Interviewer: What is the target?

Designer: A polyketide cyclase from Kribbella, possibly just one domain of it. The binder is a nanobody.

Interviewer: The target sequence is: MTAHQTFTVRHVLEVPPAQVFWAFADPAAKAAWSLGPADWKPHYELDLRVGGHEIFSGGPPGGEVHTIEARYLDVVADERIIYAYDVRVDDTRAVAALATIQFTPTPPGTTITWTEQAAFLHDGDHSLFQRHLRNVVRSLARYLAPA

The starting nanobody is: QVQLQESGGGLVQAGGSLRLSCAASGNISGIEYMGWYRQAPGKERELVASIFSDGDTNYADSVKGRFTISRDNAKNTVYLQMNSLKPEDTAVYYCAALTDKDIDGPRAFVRTLPYWGQGTQVTVSS

This is the structural model for those sequences.
């Protein structure tokens, strides 16, 4: 059974667009805010360019392994990132999606608009996916916040 | 580990009501999400209703207006009040849970939640 949903998270970040974009482009930065709990022991690769890939593999100790493979389709420095990805859980594909991330100047900061267009390949509670995206954006905001 | 125990299932006539309970025990700190799923014979397991620790709820379209999920955080228990029951509500009802650590992981997948109860049978006769 396949279900389709689109949802958007919007958030004001306290740094300019170039710094927000850097947090997506720099592998160490991206890992610091996006990989979740350290005890998931993630394998992570990032190549932020059109045609580049992002790969995550990890999961809760003793639990299922999540594998995320993304391909970047559009990258405009400081302005926009678009990528297609899938999520597999123990080698069974669970989600296929398109993500669109926009950085709009709202001086002295940035409004991030993160839209997911997802096909869910198993029955489940799509509200968990949306909740996770909101938590990821909050993690980004904490990472970028002034000391 | 989190253990979940369902209760309240049974046989009921169409139009009737049942209240299911799911009590969580074990390492229950950080439970962020609890939900009810059901599986009818020959069908895939499907979401019925869910609730986050902050009170946000979600319902399957087939049960909106008839079912209400609620949570007692002091008892670590979630309830499903099922009103205006129909024969198509007949299924095994399962409770499931997720902790904040599980939801913080990249691209949390909901089909295979880490904690499930054993299920309780609900049968609605016509």
């Amino acid at each position: 059974m396949t279900a389709h949903q689109t949802f958007t998270v919007r958030h004001v970040l306290e740094v300019p667009p170039a710094q927000v974009f850097w947090a997506f482009a720099d592998p160490a930065a991206k890992a610091a805010w996006s990989l979740g709990p350290a005890d998931w022991k993630p394998h992570y690769e990032l190549d932020l360019r059109v045609g580049g890939h992002e790969i995550f593999s990890g999961g809760p100790p003793g639990g299922e392994v999540h594998t995320i493979e993304a391909r970047y389709l559009d990258v405009v420095a400081d302005e926009r990132i678009i990528y297609a990805y899938d999520v597999r859980v123990d080698d069974t594909r669970a989600v296929a999606a398109l993500a669109t991330i926009q950085f709009t100047p709202t001086p002295p900061g940035t409004t991030i608009t993160w839209t997911e267009q997802a096909a869910f390949l198993h029955d489940g509670d799509h509200s968990l996916f949306q909740r996770h995206l909101r938590n990821v954006v909050r993690s980004l905001a904490r990472y970028l916040a002034p000391a | 580990q989190v253990q979940l125990q369902e209760s309240g299932g049974g046989l009921v006539q169409a139009g009737g009501s049942l209240r299911l309970s799911c009590a969580a025990s074990g390492n229950i700190s950080g439970i962020e999400y609890m939900g009810w799923y059901r599986q009818a014979p020959g069908k895939e397991r499907e979401l019925v209703a869910s609730i986050f620790s902050d009170g946000d709820t979600n319902y399957a379209d087939s049960v909106k207006g008839r079912f209400t999920i609620s949570r007692d955080n002091a008892k670590n228990t979630v309830y499903l009040q099922m009103n205006s029951l129909k024969p198509e509500d007949t299924a095994v009802y399962y409770c499931a849970a997720l902790t904040d650590k599980d939801i913080d992981g990249p691209r949390a997948f909901v089909r295979t939640l880490p904690y499930w109860g054993q299920g309780t049978q609900v049968t609605v006769s016509s």

Where does it sit?

Designer: Against a target helix bearing L128, R131 and H132, beside the loop residue D125, with CDR3 reaching toward W40 and nearby strands. Numbering is sequential along each chain, with no antibody scheme. All structures and effects of sequence changes here are computed, not measured.

Interviewer: Each candidate is built on the incumbent, the best design so far. Take D56E/V110T/T112N. In CDR2, D56 pairs with target R131; in CDR3, V110 has no steady partner and T112 hydrogen-bonds to target E64. Is predicted binding tighter or looser?

Designer: Tighter, so this becomes the incumbent. The longer E56 reaches both R131 and R134, and T110 rests on target V89 and A94, while N112 only grazes the surface. The added contacts may help, but the three substitutions share the credit.

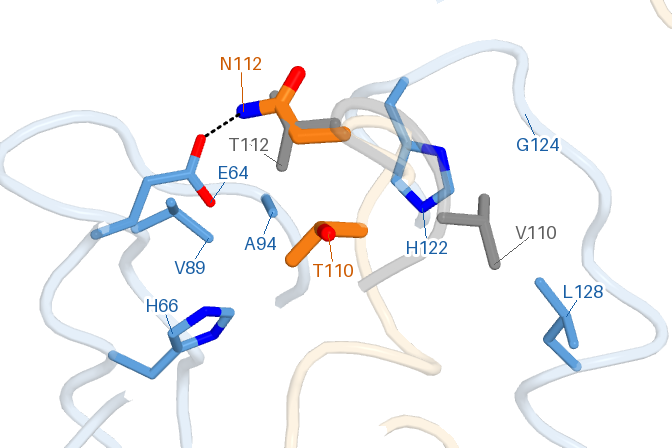
V110T and T112N near target E64, V89 and A94, with old side chains gray, new ones orange and target residues blue. The close-ups each come from a single predicted structure, whose polar contacts are dashed; the description keeps to bonds found in a majority of the models.

Interviewer: F52Q/I103Q replaces a CDR2 ring lying on target S127, L128 and R131, and a CDR3 residue against L128 and H132. Does modelled binding go down?

Designer: Yes, sharply. Q52 keeps only R131, Q103 finds no lasting partner, and binder D54 and E56 lose their salt bridges to R131. Polar amides probably make a poor cover for L128.

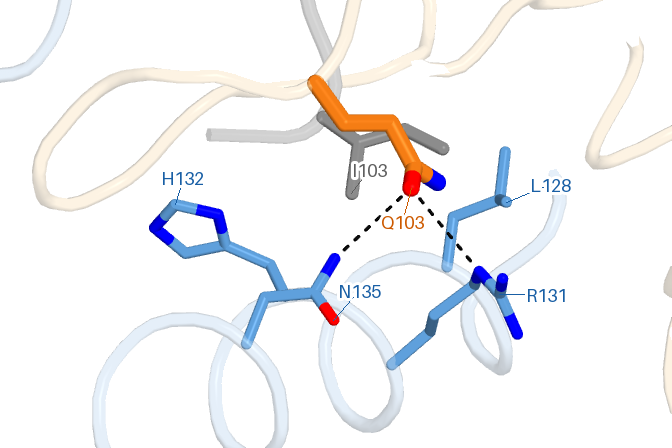
I103Q with target L128, R131, H132 and N135.

Interviewer: P106 in CDR3 lies against target W40, F56 and H66. Does P106G leave predicted binding better or worse?

Designer: Better, and it is kept. G106 makes a backbone hydrogen bond to H66, and binder K101 gains contact with W40. Glycine may let the loop bend in a way proline forbids.

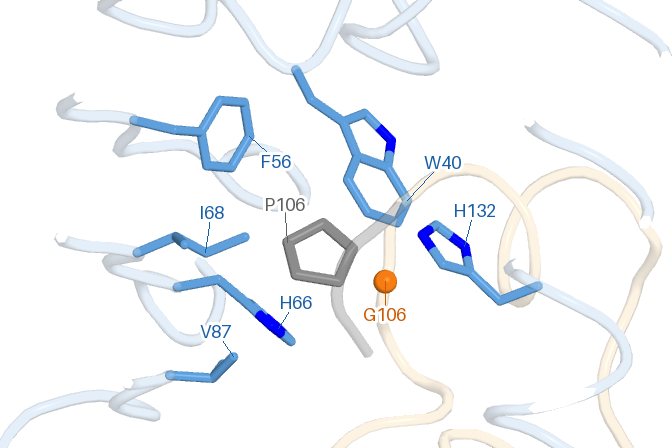
P106G with target W40, F56 and H66.

Interviewer: In E32D/D104N, CDR1's E32 forms a salt bridge with target R131, and CDR3's D104 hydrogen-bonds to target N135. Is the variant predicted to be tighter or looser?

Designer: Tighter, and both substitutions carry forward. Both interactions survive, while binder A108 picks up target H132 and binder R111 picks up target H122. CDR3 may settle more closely, though neither substitution is tested alone.

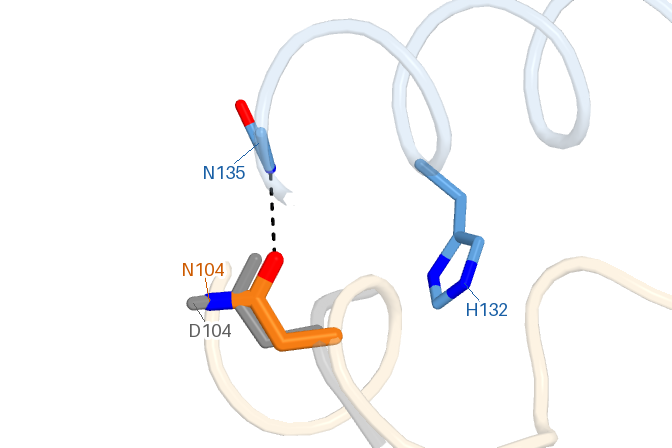
D104N with target H132 and N135.

Interviewer: L98Y/N104L/A108Y is all in CDR3. L98 touches target L128, N104 bonds to N135, and A108 meets L128 and H132. Does computed binding fall?

Designer: Yes, a long way. The tyrosines keep L128 and H132 respectively, but L104 moves to target W40, F56 and H66. The binder repositions, and its K101 loses the salt bridge to target D39. Extra bulk and the loss of a polar anchor could both contribute.

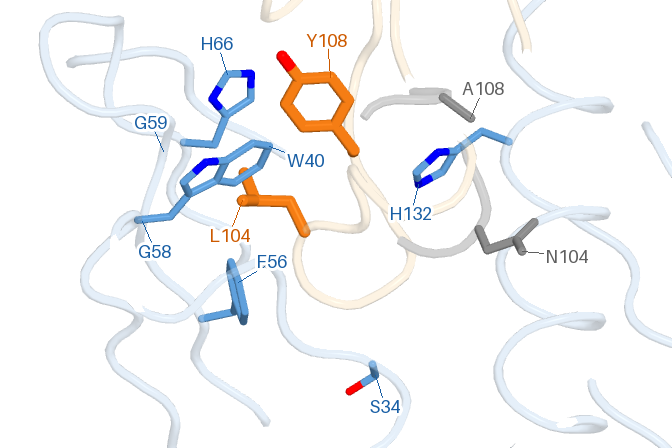
N104L and A108Y near target W40, F56, H66 and H132, with the old binder overlaid on the new pose.

Interviewer: F52W enlarges the ring on target S127, L128 and R131. Better or worse in the prediction?

Designer: Much worse. W52 keeps L128 and R131 and even hydrogen-bonds to S127, but binder D32 loses R131 and binder I103 loses L128. The larger ring seems to disturb its neighbours.

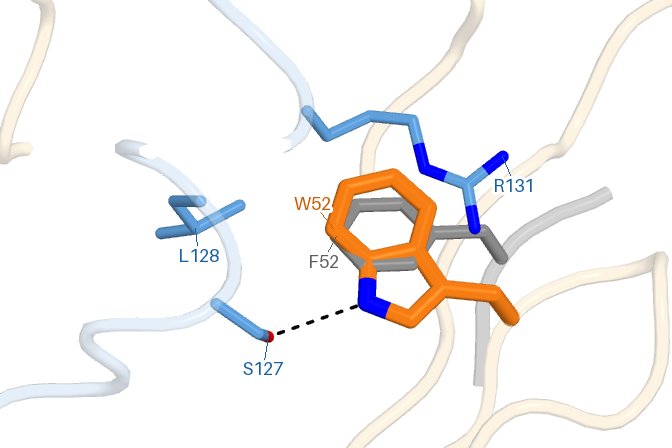
F52W with target S127, L128 and R131.

Interviewer: S53T/N104D changes a CDR2 serine that grazes target R131 and the asparagine bonded to target N135. Is modelled binding tighter or looser?

Designer: Neither; it roughly matches the incumbent, which stays. T53 remains peripheral, and D104 keeps N135 while adding a backbone bond to H132. Either amide or acid appears able to serve there.

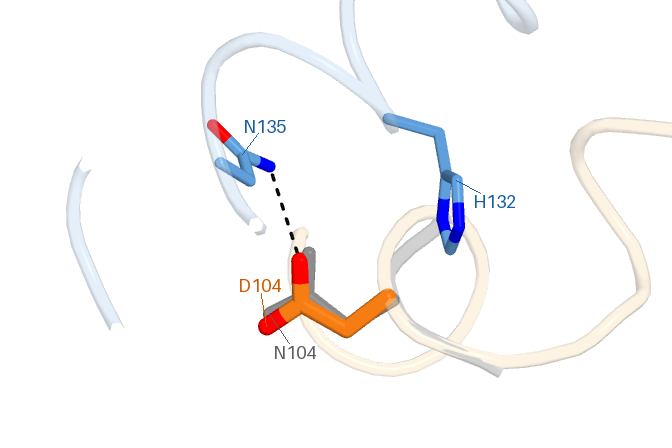
N104D with target H132 and N135.

Interviewer: Y33 in CDR1 hydrogen-bonds to target D125 and lies against both it and L128. Does Y33V lower predicted binding?

Designer: Yes, greatly. V33 touches only L128, and binder I103 slips off that leucine. Valine has neither the reach nor the hydrogen-bond donor for D125, which likely explains the drop.

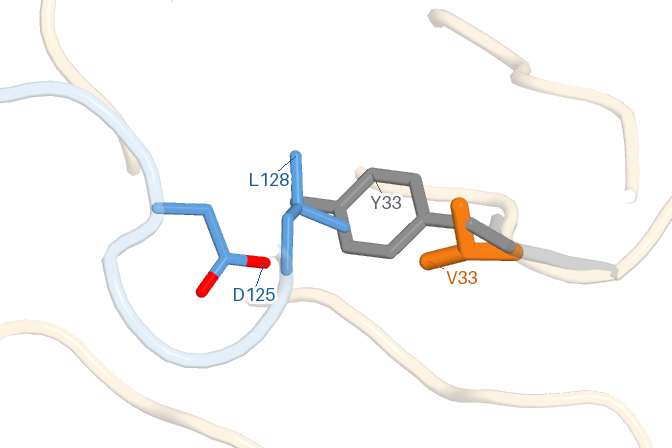
Y33V with target D125 and L128.

Interviewer: Consider K101E/A108P in CDR3. K101 pairs with target D39 and lies along P37 and W40; A108 touches L128 and H132. Is binding expected to be better or worse?

Designer: Worse. E101 retains only P37, and P108 only H132. Putting an acid near D39 is plausibly unfavorable, but the proline could also cost something.

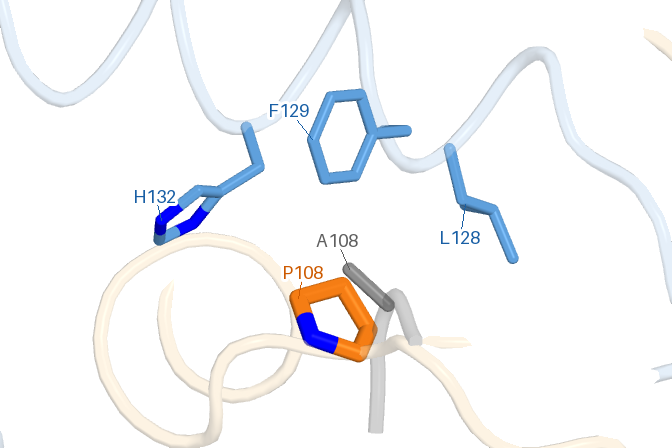
A108P with target L128, F129 and H132.

Interviewer: Y33W/K101L/G105M alters the partners of target D125 and D39, plus a CDR3 glycine skimming P37, W40 and H132. Tighter or looser, as modelled?

Designer: Far looser. W33 preserves the tyrosine's contacts, and M105 meets target G36 and W40. L101 still touches P37 and W40 but cannot pair with D39, and binder R107 loses its salt bridge to target E64. The added hydrophobic contact apparently fails to compensate.

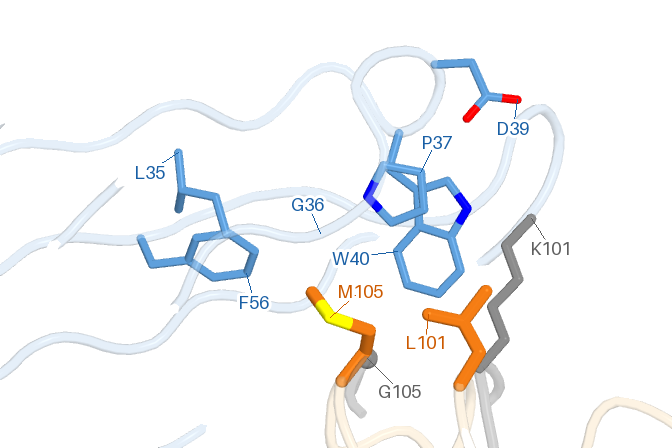
G105M and K101L with target G36, P37, D39 and W40.

Interviewer: In I103P/G106N, I103 covers target L128, R131 and H132, with a backbone bond to H132, and G106 bonds to H66. Does predicted binding decline?

Designer: Yes, steeply. The pose changes, leaving P103 at target G36 and N106 at I68, with both backbone bonds gone. Each substitution restricts the backbone, so the loop may no longer reach its earlier shape.

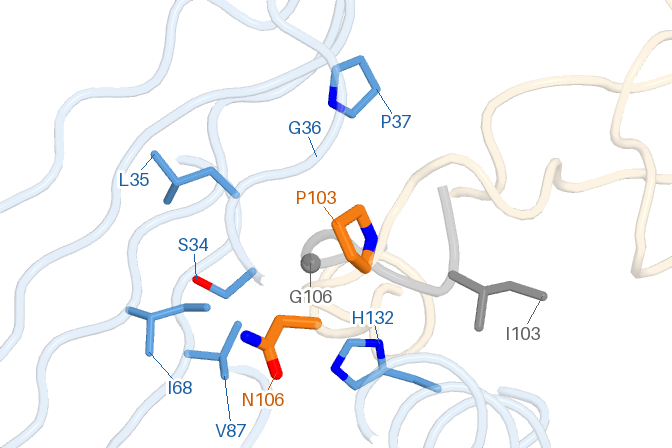
I103P and G106N near target G36, I68 and H132, with the old binder overlaid on the new pose.

Interviewer: D32W replaces the CDR1 acid paired with target R131. Does computed binding come out better or worse?

Designer: Much worse. W32 lies against L128 and R131, but the salt bridge is gone, and binder K101 loses P37, D39 and W40. This position seems to suit an acid better than a bulky ring.

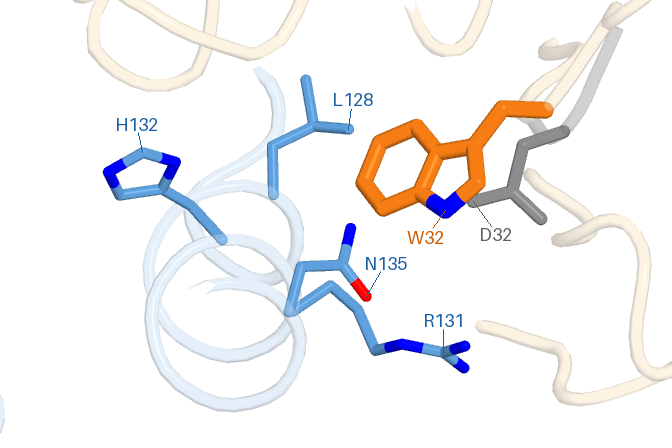
D32W with target L128, R131 and H132.

Interviewer: In S53F/L113P, S53 only brushes target R131, and CDR3's L113 only brushes L128. Is the predicted grip tighter or looser?

Designer: Tighter, making this the incumbent. F53 still hardly meets R131, and P113 has no stable target partner. The contacts don't explain the gain.

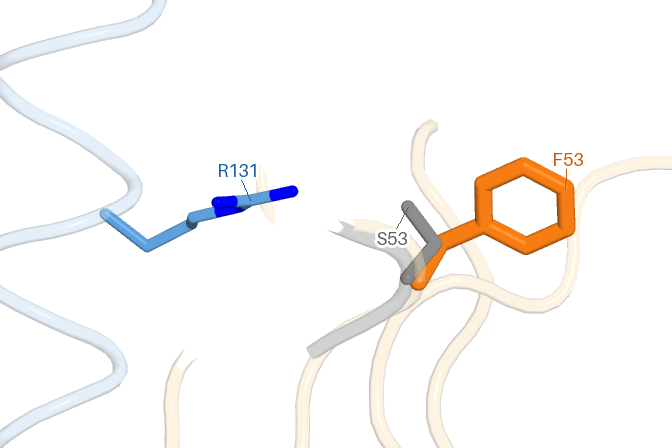
S53F with target R131.

Interviewer: F52L puts an aliphatic side chain where the ring meets target S127, L128 and R131. Does modelled binding drop?

Designer: Yes. L52 holds only R131, and binder E56 loses its salt bridge to that arginine. Hydrophobicity alone seems insufficient without phenylalanine's size and shape.

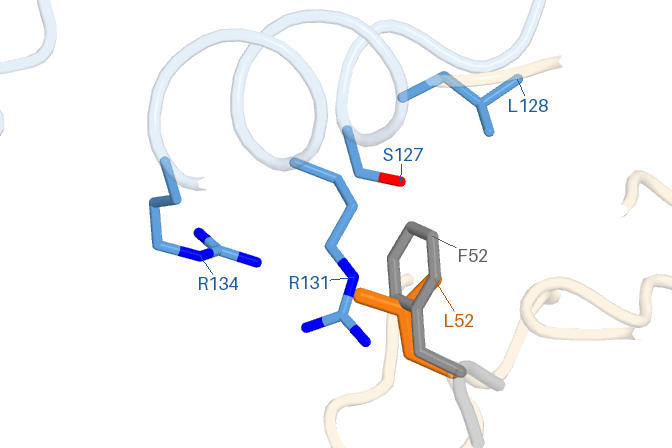
F52L with target S127, L128, R131 and R134.

Interviewer: For S50G/R107K, CDR2's S50 hydrogen-bonds to target D125, while CDR3's R107 lies on W40 and P60 and pairs with E64. Better or worse, by prediction?

Designer: Far worse. G50 has no steady contact, K107 ends up at target I68, and the binder sits differently. Keeping the positive charge doesn't preserve the E64 bridge here, though the missing serine hydroxyl may matter too.

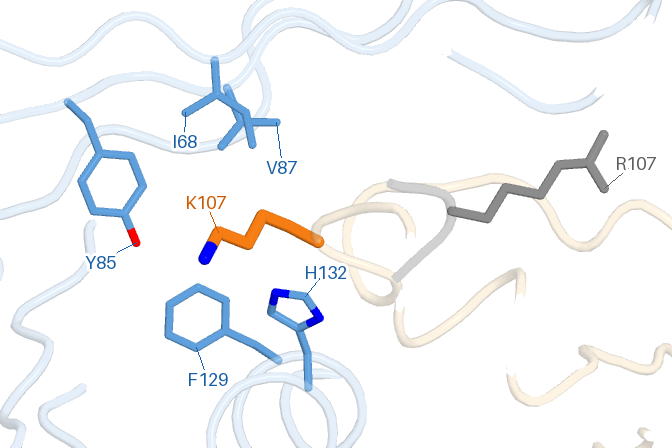
R107K near target I68, Y85 and V87, with the old binder overlaid on the new pose.

Interviewer: K101R/R107P changes the basic residues paired with target D39 and E64. Is binding predicted to be tighter or looser?

Designer: Much looser. R101 keeps D39 and P37 but not W40. P107 sits among target I68, V87, F129 and H132 in a rearranged pose, and binder A108 leaves L128 and H132. Losing R107 may reorganize the loop, but its effect isn't isolated.

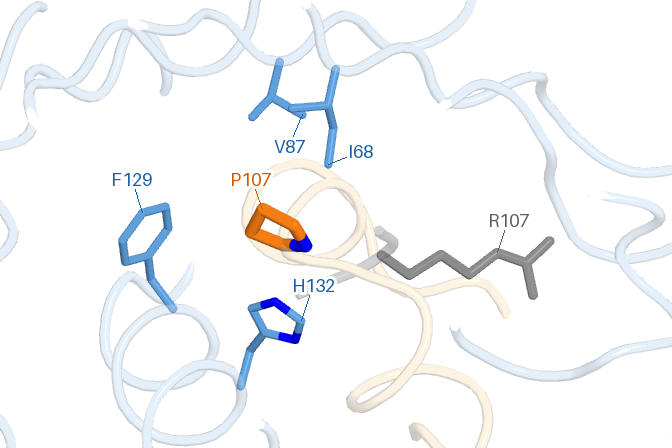
R107P near target I68, V87, F129 and H132, with the old binder overlaid on the new pose.

Interviewer: F52Y/T110E adds a hydroxyl to the ring on target S127, L128 and R131, and an acid where T110 touches V89. Does expected binding go down?

Designer: Yes, heavily. The complex is too uncertain to assign contacts. A crowded hydroxyl or a charge beside a hydrophobic residue could be responsible, but that is conjecture.

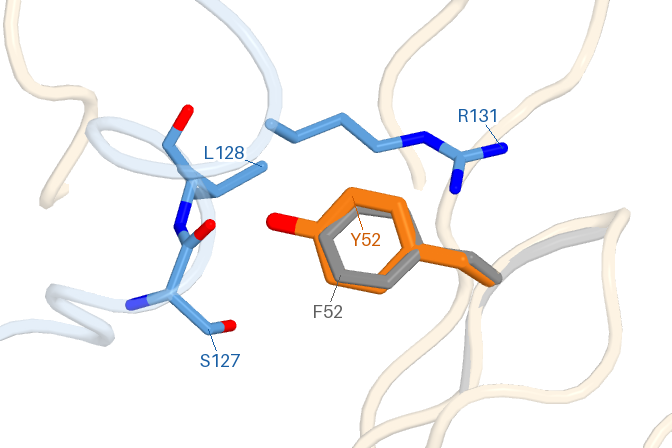
F52Y with target S127, L128 and R131, the variant overlaid on the earlier design's pose.

Interviewer: Which design comes out best overall?

Designer: The one carrying E32D/S53F/D56E/D104N/P106G/V110T/T112N/L113P. It is predicted to bind far better than the start, with a confidently modelled interface.

Its sequence is: QVQLQESGGGLVQAGGSLRLSCAASGNISGIDYMGWYRQAPGKERELVASIFFDGETNYADSVKGRFTISRDNAKNTVYLQMNSLKPEDTAVYYCAALTDKDINGGRAFTRNPPYWGQGTQVTVSS

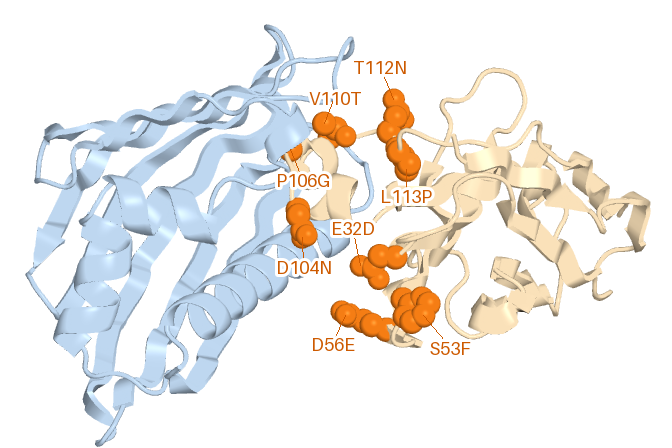
The whole final complex, with the target pale blue, the binder pale orange and side chains that differ from the start as orange spheres.

Interviewer: What does this target want from a binder?

Designer: The predictions favor a close-fitting hydrophobic cover over target L128, ringed by polar partners. Binder Y33, F52, L98, I103 and A108 supply the cover, with phenylalanine preferred at 52. Acids at binder 32, 54 and 56 meet target R131, with E56 also reaching R134, while hydrogen-bond donors at 33, 50 and 58 meet target D125.

In CDR3, they favor basic K101, R107 and R111 facing target D39, E64 and D123, flexible glycine at 106, and asparagine or aspartate at 104 for target N135. F109 supplies a ring against target V87, V95, F129 and H132, although it is never varied.

They argue against resizing F52, shrinking Y33 or trading the acid at 32 for bulk. On evidence from combined substitutions, they also disfavor removing the positive charge at 101, replacing I103 or R107, and crowding positions 104 to 108 with large side chains.